Antibody Fv variants against a clostridial WXG100 family type VII secretion protein

Target sequence: MSKILKVNFDAFEYTISKYQESIDLFEETLNKLNKSIDILKTSGWDSDASEEFFNTFDNKWKYNMELHIKILNHFKECIKSSQEDYKKLDELIQTTLKSLQL

Starting Fv: VH: QVQLVQSGAEVKKPGSSVKVSCKASGGSFIKFELSWVRQAPGQGLEYLGYIIPVFSGKNYNEKFKGRVTITADKSTSTAYMELSSLRSEDTAVYYCARDGLEDGSVDLGLDVWGQGTMVTVSS VL: DVVMTQSPLSLPVTLGQPASISCRSSQSLVNKNGNTDLNWFQQRPGQSPRRLIYKASNRDSGVPDRFSGSGSGTDFTLKISRVEAEDVGVYYCMQNLEKPYTFGQGTKLEIK

A model of the two together, with the target as the first chain:
């Protein structure tokens, strides 16, 4: 943290890490459920009910989970981008003060 | 089967802008994350940025911030990349690519690529 | 940014012989789920890139089994067990652990 710019860069790093942790957990859960559903798909369960169940899982639940993971990744990237903007601003302020011999 | 079809080649003067389109078919555009990558002649690949059309979430490689704008039109299943203040070193083939989804995983890398759009910047 | 370094940059090979391409990353590509965020692409002359391998070792659908990926942490290898004429092109590794995605310099595979 620069002495002029009061941005807590450690808080940015912590938040980015927590978003990544959440993403990893969601991916793990999705992978586990996909494996479980694949077992059911190869079980011999082949009816109108099973077709509707697999369609709902693949096209609604799985899709929504994948979308949430993408949203979390996007927010993580936005936080990283904001951190970079503050780092550039801090560098500019220090360079300007140095050139003015303050 | 997902296909990405891009707009045709363009010749531009330095200081101008170019807007390249990427139309998706054979899948649900709202499920896509679309990235833009360029390749200067005889050179390697360089990532520009991405868009997630369902909520218009976008972010850019810091190298191109201020010059690149990525947008999407859900009604036409088309993404766009606009690069402004063109220079001769921006001469490249510009690709759109989908960040793939396999076996329930997300962000599996760029699994489907458009055919590329040659942009030539010359005075 | 994660720096990706390929070797060799040029790889002349005799038809039917094996080929091996190395890729090194400036940081570990293993994510917290234990997956390795490393991809391999083939770009045939005049074509767009085509993904061959994702998560370091998984072949994409329709990719011949003569292509295999391996590696850990920061060191990765793409192997072609028996090179065929259609394998001519440039091969790229790419990390997708973090944005911006970054590529190796490319390895041009040629038939002797």
């Amino acid at each position: 943290m620069s002495k002029i710019l009061k941005v807590n860069f450690d808080a940015f790093e912590y938040t980015i890490s927590k978003y990544q942790e959440s993403i990893d957990l969601f991916e793990e859960t999705l992978n586990k459920l996909n494996k479980s559903i694949d077992i059911l798909k190869t079980s011999g369960w082949d009816s109108d009910a099973s077709e509707e169940f697999f369609n709902t899982f693949d096209n609604k639940w799985k899709y929504n989970m994948e979308l949430h993971i993408k949203i979390l990744n996007h927010f993580k990237e936005c936080i990283k981008s904001s951190q970079e903007d503050y780092k550039k601003l801090d560098e500019l302020i220090q360079t300007t003060l140095k050139s003015l011999q303050l | 089967q997902v296909q990405l079809v891009q707009s045709g080649a363009e010749v531009k003067k330095p200081g101008s802008s170019v807007k390249v389109s990427c139309k998706a078919s054979g899948g649900s555009f709202i499920k896509f994350e679309l990235s833009w990558v360029r390749q200067a002649p005889g050179q390697g690949l360089e990532y520009l940025g991405y868009i997630i059309p369902v909520f218009s979430g976008k972010n850019y490689n810091e190298k191109f911030k201020g010059r690149v704008t990525i947008t999407a039109d859900k009604s036409t299943s088309t993404a766009y990349m606009e690069l402004s203040s063109l220079r001769s070193e921006d001469t490249a083939v510009y690709y759109c690519a989908r960040d793939g989804l396999e076996d329930g995983s997300v962000d599996l890398g760029l699994d489907v690529w458009g055919q590329g759009t040659m942009v030539t910047v010359s005075s | 940014d994660v720096v990706m370094t390929q070797s060799p940059l040029s790889l002349p090979v005799t038809l039917g012989q094996p080929a091996s391409i190395s890729c090194r990353s400036s940081q570990s590509l293993v994510n917290k789920n234990g997956n390795t965020d490393l991809n391999w692409f083939q770009q045939r002359p005049g074509q767009s890139p085509r993904r061959l391998i994702y998560k370091a070792s998984n072949r994409d659908s329709g990719v011949p089994d003569r292509f295999s990926g391996s590696g850990s942490g920061t060191d990765f290898t793409l192997k072609i067990s028996r090179v065929e004429a259609e394998d001519v092109g440039v091969y790229y590794c790419m990390q997708n652990l973090e944005k911006p995605y970054t590529f190796g310099q490319g390895t041009k595979l040629e038939i002797k």

The site lay on the helices of this WXG100 protein. In the starting model, heavy CDR1 rested on target Tyr63 and paired Glu33 with target Lys70, while heavy CDR2 covered target Leu67, Lys70, Ile71 and His74. Heavy CDR3 reached from target Asn31 and Asn34 across to Glu66, Ile69, Lys70 and Asn73. Light CDR1 met the acidic target residues Asp24 and Glu27, and the heavy framework formed salt bridges with target Asp85 and Lys88.

All structures and binding effects here were computed, and experiments would be needed to confirm them. Numbering is sequential along each chain and follows no antibody scheme. Each mutant was built on, and compared with, the best design so far, called the template.

1. Heavy Lys31Asp and Val54Asn were assessed together, and the mutant was predicted to fall far short of the template. Lys31 had lain against target Tyr63, and Val54 against target Leu67. The mutant could not be placed reliably, so its contacts were unknown. Short polar side chains may have been poor partners for these aromatic and aliphatic surfaces.

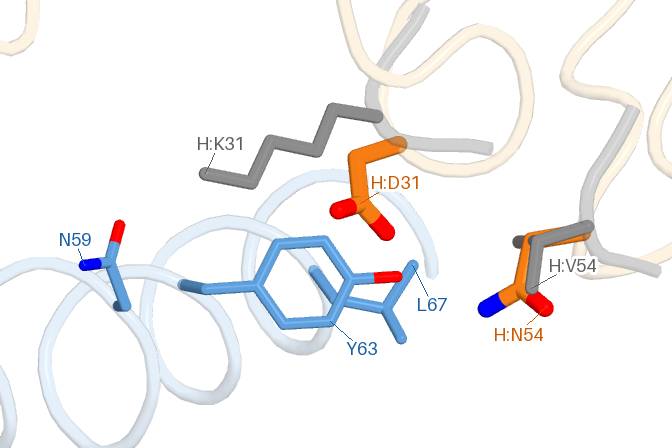
Heavy Lys31Asp and Val54Asn overlaid on the template pose, with old side chains gray, new ones orange, and target Asn59, Tyr63 and Leu67 blue. Here and below, any dashes link polar atoms that lie close in one sampled model; only those that persist from model to model count as bonds in the text.

2. As a result of heavy Lys31Phe and Lys58His, predicted affinity decreased. Lys31 had contacted target Tyr63, whereas Lys58 had only grazed target His74. Phenylalanine can stack with tyrosine, but no dependable pose emerged to show whether it did, or which change was responsible for the loss.

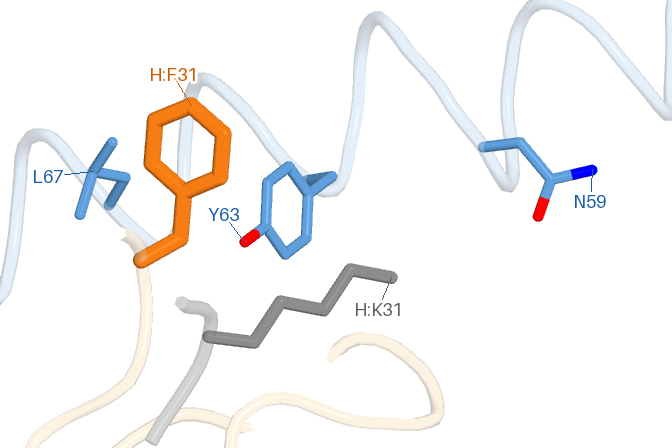
Heavy Lys31Phe beside target Asn59, Tyr63 and Leu67.

3. The computed binding verdict on heavy Lys31Asn with Val106Thr: greatly worsened. Lys31 had leaned on target Tyr63, and Val106 on target Glu66 and Ile69. Threonine keeps the branched shape of valine but trades a methyl for a hydroxyl, so both changes plausibly removed useful nonpolar surface. The mutant's placement was too uncertain to check this.

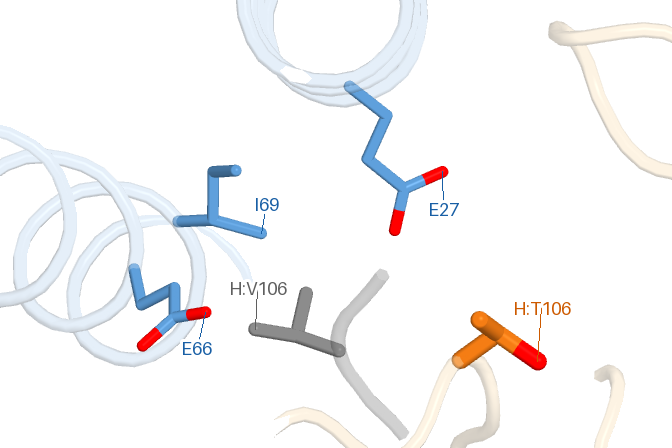
Heavy Val106Thr overlaid on the template pose, near target Glu27, Glu66 and Ile69.

4. With heavy Tyr50Thr and Ser105Gly, the binder was predicted to underperform the template by a wide margin. Tyr50 had hydrogen-bonded to target His74, and Ser105 to target Asn31. No trustworthy complex was obtained, but threonine probably lacked the reach of tyrosine, and glycine had no hydroxyl to offer.

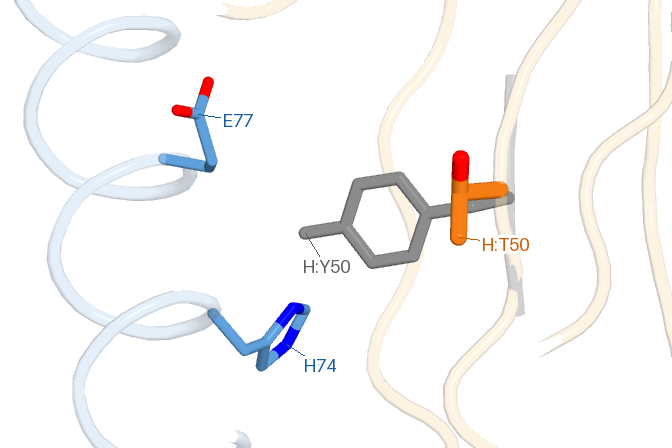
Heavy Tyr50Thr overlaid on the template pose, near target His74 and Glu77.

5. Following heavy Ser28Asp and Asp107Arg, modelled affinity increased. Asp107 had formed a salt bridge with target Lys70 and a hydrogen bond with Asn73. Arg107 paired with target Glu27 instead, despite approaching the positive target Lys76. Position 28 had no stable contact before or after. Elsewhere, heavy Glu62 gained a hydrogen bond to target Ser81 and heavy Ile30 left target Tyr63. Replacing an acid near an acidic patch was a likely benefit, though it was not tested alone. This mutant became the template.

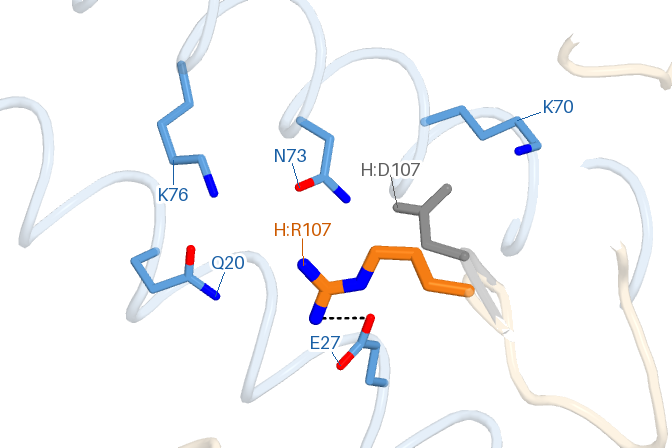
Heavy Asp107Arg among target Glu27, Lys70, Asn73 and Lys76.

6. For heavy Ile52Leu with light Asp37Tyr, the predicted verdict was improved binding. Ile52 had touched target Lys70 in the template, and Leu52 also reached Ile71 and His74. Light Tyr37 brushed target Glu27, where the aspartate had made no lasting contact. Heavy Asp28 now engaged target Tyr63, and heavy Lys31 bridged to target Glu66. Broader packing and the removal of another acid could each have helped. Both changes were carried forward.

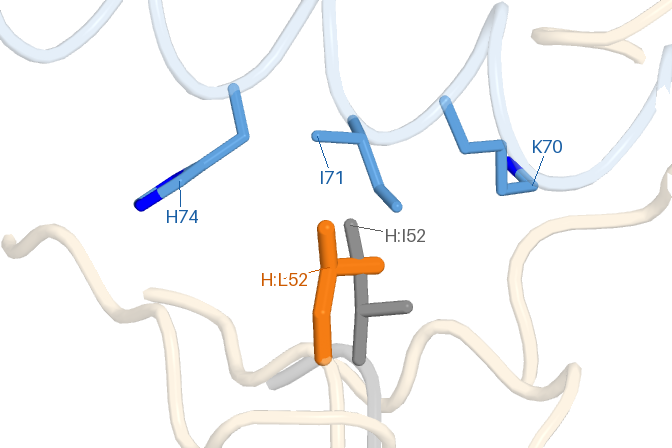
Heavy Ile52Leu beside target Lys70, Ile71 and His74.

7. A mutant carrying heavy Leu52Asn and Asp103Ser was computed to bind far more weakly than the template. Leu52 had covered target Lys70, Ile71 and His74, while Asp103 had only skimmed target Asn31, Asn34, Lys62 and Glu66. An amide in place of the well-packed leucine seemed the likelier cause, but there was no reliable pose to confirm it.

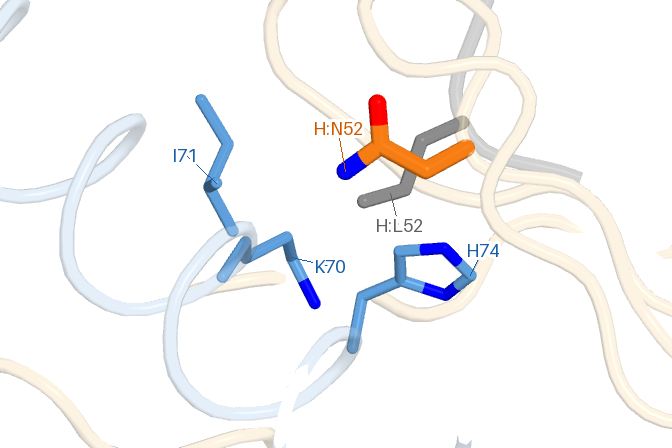
Heavy Leu52Asn overlaid on the template pose, near target Lys70, Ile71 and His74.

8. As a result of heavy Phe55Ile and light Asn33Leu, expected affinity rose. Heavy Ile55 kept the contacts with target Ile71 and His74 but gave up Phe75. Light Leu33 spread over target Asp24, Leu25 and Glu28, where asparagine had met only Asp24. Hydrogen bonds appeared from light Asn35 to target Glu28 and from heavy Ser105 to target Asn31, although heavy Leu52 drew away from target His74. The wider light-chain packing may have contributed to the gain. The template took on both changes.

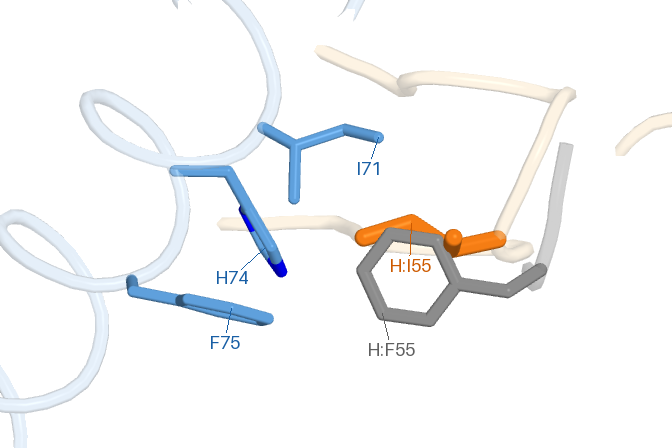
Heavy Phe55Ile beside target Ile71, His74 and Phe75.

9. The modelled verdict on heavy Gly57Asn with Lys58His: binding worsened. Both positions had been at the fringe of target His74. Asn57 now pressed against it, while His58 stayed marginal. Heavy Tyr50 lost its packing with target Glu77, as did heavy Ile55 with target Ile71, suggesting that the new contact came at the expense of neighbouring ones.

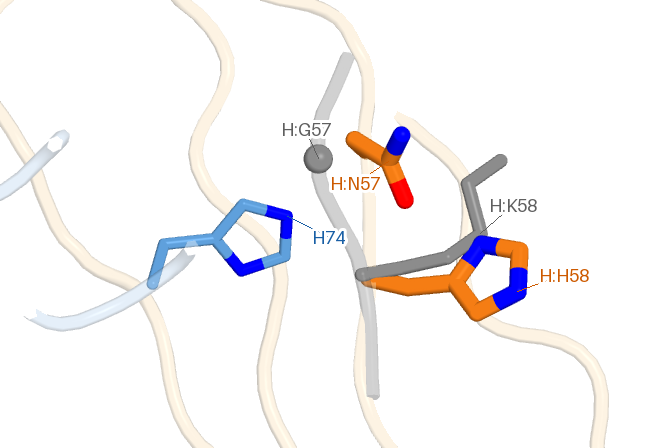
Heavy Gly57Asn and Lys58His beside target His74.

10. Heavy Lys58Ala and Leu101Asn were assessed, and the binder was predicted to perform about like the template. Position 58 still only grazed target His74. Position 101 exchanged packing against target Lys70 for a hydrogen bond to Glu66, and heavy Glu33 lost its salt bridge to target Lys70. Gains and losses may have cancelled, and neither change was kept.

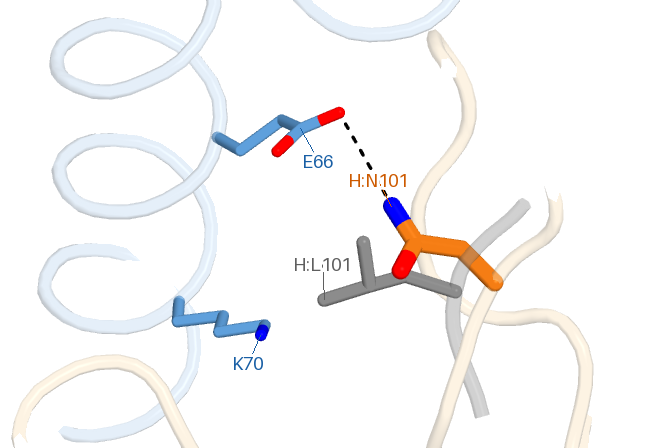
Heavy Leu101Asn with target Glu66 and Lys70.

11. With heavy Lys31Tyr and Gly104Ser, computed affinity fell. Tyr31 lay against target Tyr63 and Leu67 but could not reproduce the lysine's salt bridge to Glu66. Ser104 lost the glycine's backbone hydrogen bond to the same glutamate, and heavy Asp28 let go of target Tyr63. A looser hold on these target residues was a plausible cause.

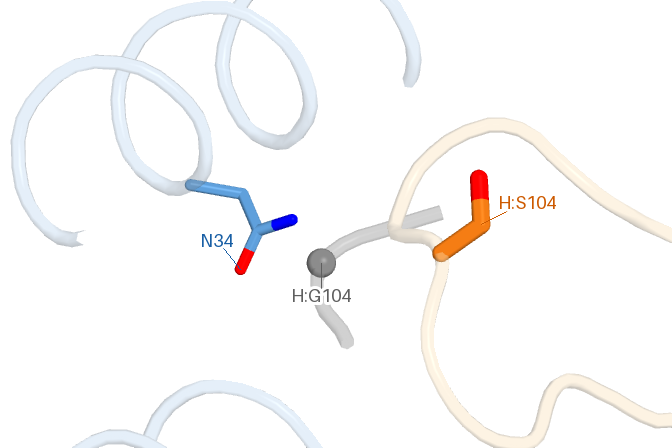
Heavy Gly104Ser near target Asn34, with the template overlaid on the new pose.

12. For heavy Tyr50Arg with Gly104Asp, the predicted verdict was much weaker binding. Arg50 retained the tyrosine's contacts with target His74 and formed a salt bridge with Glu77. Asp104, however, lost the backbone bond to target Glu66, and neighbouring Ser105 lost its bond to target Asn31. Disturbance of heavy CDR3, or loss of the aromatic ring, may have outweighed the new charge pairing, which also included light Glu98 with target Lys80.

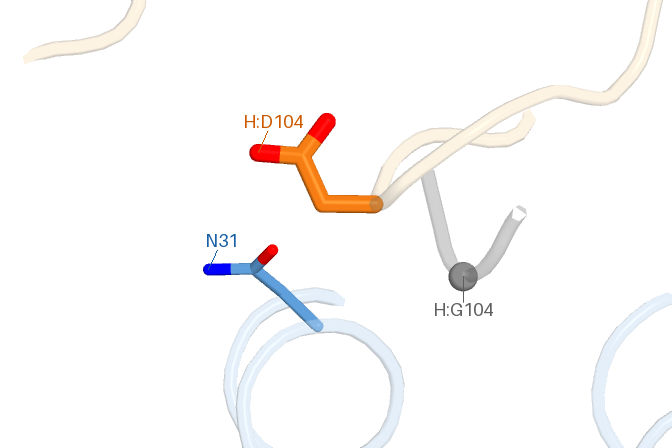
Heavy Gly104Asp near target Asn31, with the template overlaid on the new pose.

13. The mutant with heavy Gly104Tyr and light Asn31Lys underperformed the template in the prediction. Light Lys31 stayed against target Asp24 and added a salt bridge to it. Heavy Tyr104 found no persistent contact to replace the bond to target Glu66, and heavy Asp103 lost its backbone bond to target Asn34. A bulky residue at 104 probably reshaped the loop.

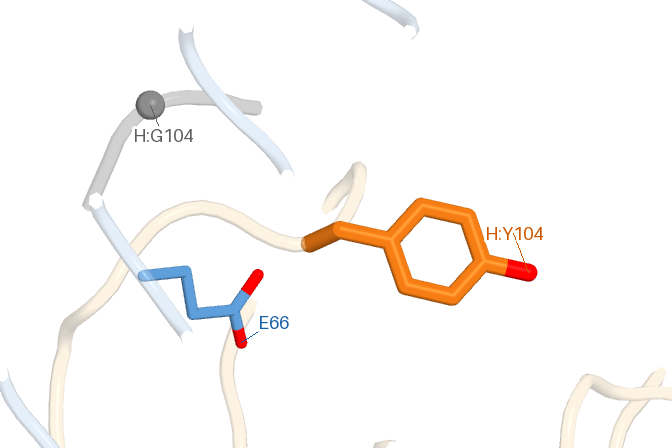
Heavy Gly104Tyr near target Glu66, with the template overlaid on the new pose.

14. After heavy Leu101Gly and Arg107Tyr, predicted affinity roughly held. Target Lys70 lost its contacts with heavy Leu101 and Glu33, and the arginine's salt bridges to target Asp24 and Glu27 disappeared. Tyr107 apparently compensated by lying against target Lys70 and Asn73, hydrogen-bonding to Asn73 and, through its backbone, to Glu27. The template was unchanged.

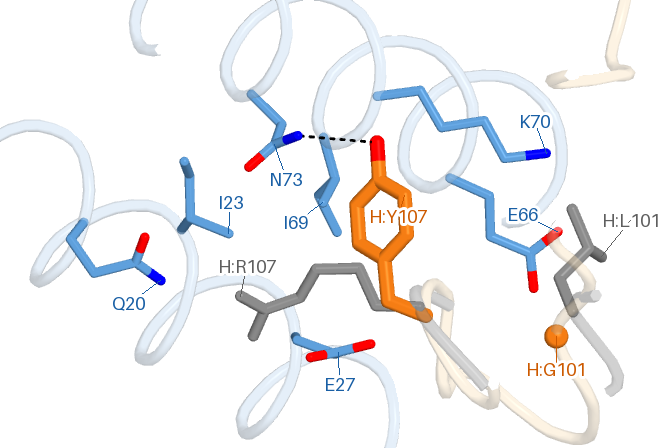
Heavy Arg107Tyr and Leu101Gly among target Glu27, Glu66, Lys70 and Asn73.

15. The computed binding verdict on heavy Tyr50Asp with Asn59Asp: worsened. Asp50 made none of the tyrosine's contacts with target His74 and Glu77. Asp59 remained against target Glu77, but its hydrogen bond moved from that residue's backbone to His74. Lost ring packing and extra negative charge near a glutamate were both likely costs.

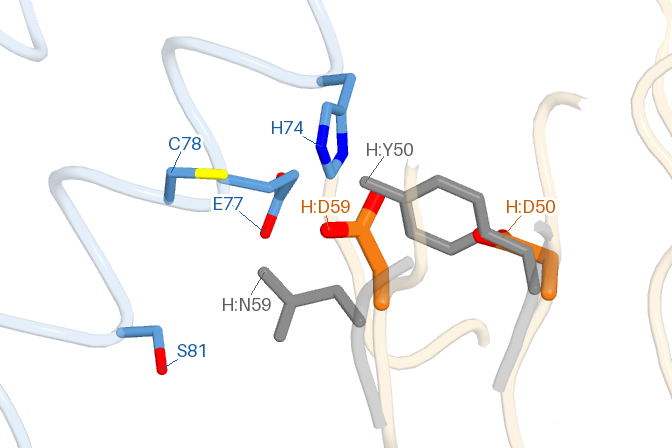
Heavy Asn59Asp and Tyr50Asp with target His74, Glu77, Cys78 and Ser81.

16. Heavy Gly100Pro and Gly104Ala gave a binder expected to underperform the template. Position 100 remained at the edge of target Lys70. Ala104 kept the backbone bond to target Glu66 and added packing with Leu30 and Asn34. However, heavy Asp103 lost its backbone bond to target Asn34, and heavy Ser105 its bond to target Asn31. The loop may have needed glycine's backbone freedom to make all these bonds at once.

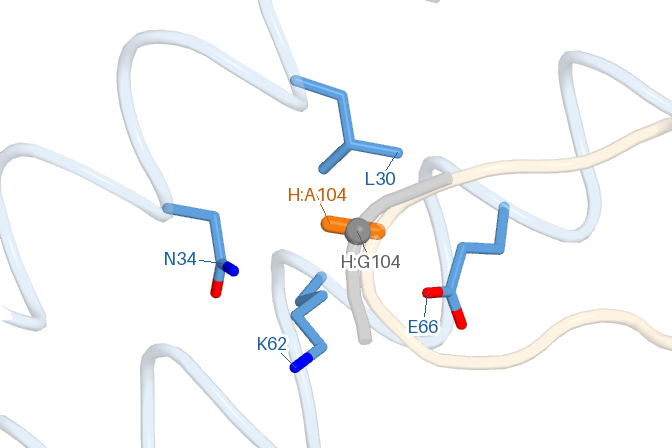
Heavy Gly104Ala among target Leu30, Asn34, Lys62 and Glu66.

17. As a result of heavy Val106Tyr and Arg107Gly, modelled affinity decreased. Tyr106 covered target Glu27, Glu66 and Ile69, as valine had. Gly107 gave up the salt bridges to target Asp24 and Glu27 and, unlike the tyrosine of mutant 14, supplied nothing in exchange. This probably contributed, along with the loss of loop hydrogen bonds to target Asn31 and Asn34.

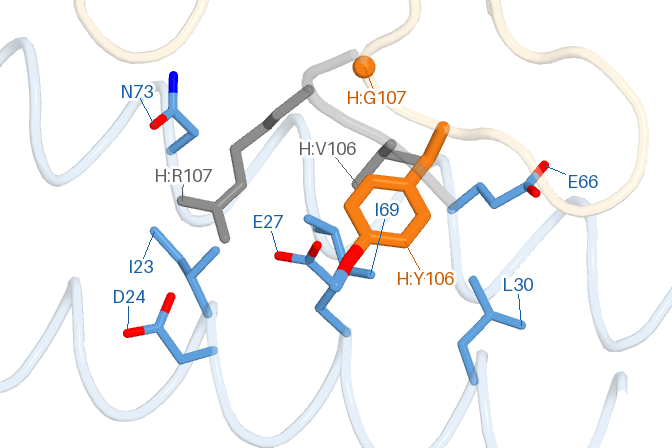
Heavy Val106Tyr and Arg107Gly among target Asp24, Glu27, Glu66 and Ile69.

The best design overall was mutant 8, which carried heavy Ser28Asp, Ile52Leu, Phe55Ile and Asp107Arg with light Asn33Leu and Asp37Tyr. It was predicted to bind far better than the starting Fv, and its interface was modelled with moderate confidence.

Final Fv: VH: QVQLVQSGAEVKKPGSSVKVSCKASGGDFIKFELSWVRQAPGQGLEYLGYILPVISGKNYNEKFKGRVTITADKSTSTAYMELSSLRSEDTAVYYCARDGLEDGSVRLGLDVWGQGTMVTVSS VL: DVVMTQSPLSLPVTLGQPASISCRSSQSLVNKLGNTYLNWFQQRPGQSPRRLIYKASNRDSGVPDRFSGSGSGTDFTLKISRVEAEDVGVYYCMQNLEKPYTFGQGTKLEIK

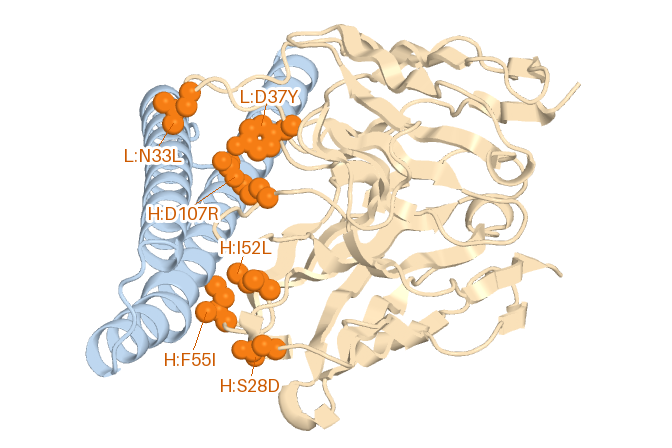
The whole final complex, with the target pale blue, the binder pale orange and the side chains that differ from the start as orange spheres.

Because changes always came in pairs, preferences at single positions remained inferences. Along target Leu67 to Glu77, the predictions favored aliphatic side chains at heavy 52, 54 and 55 (leucine, valine and isoleucine), flanked by heavy Tyr50. Around target Tyr63, Glu66 and Ile69, they favored heavy Lys31, which supplied both packing and charge, and a heavy CDR3 with flexible Gly104, hydrogen-bonding Ser105 and nonpolar Val106. At the acidic patch of target Asp24, Glu27 and Glu28, they favored light Leu33 and Tyr37 and a large, non-acidic residue at heavy 107: arginine, or tyrosine in the company of Gly101.

The predictions argued against short polar residues at heavy 50, 52 and 54, and against replacing heavy Lys31 or Gly104. New salt bridges did not rescue mutants in which heavy CDR3 had lost hydrogen bonds, so the favored design kept those bonds and the hydrophobic core while removing negative charge opposite the target's acids.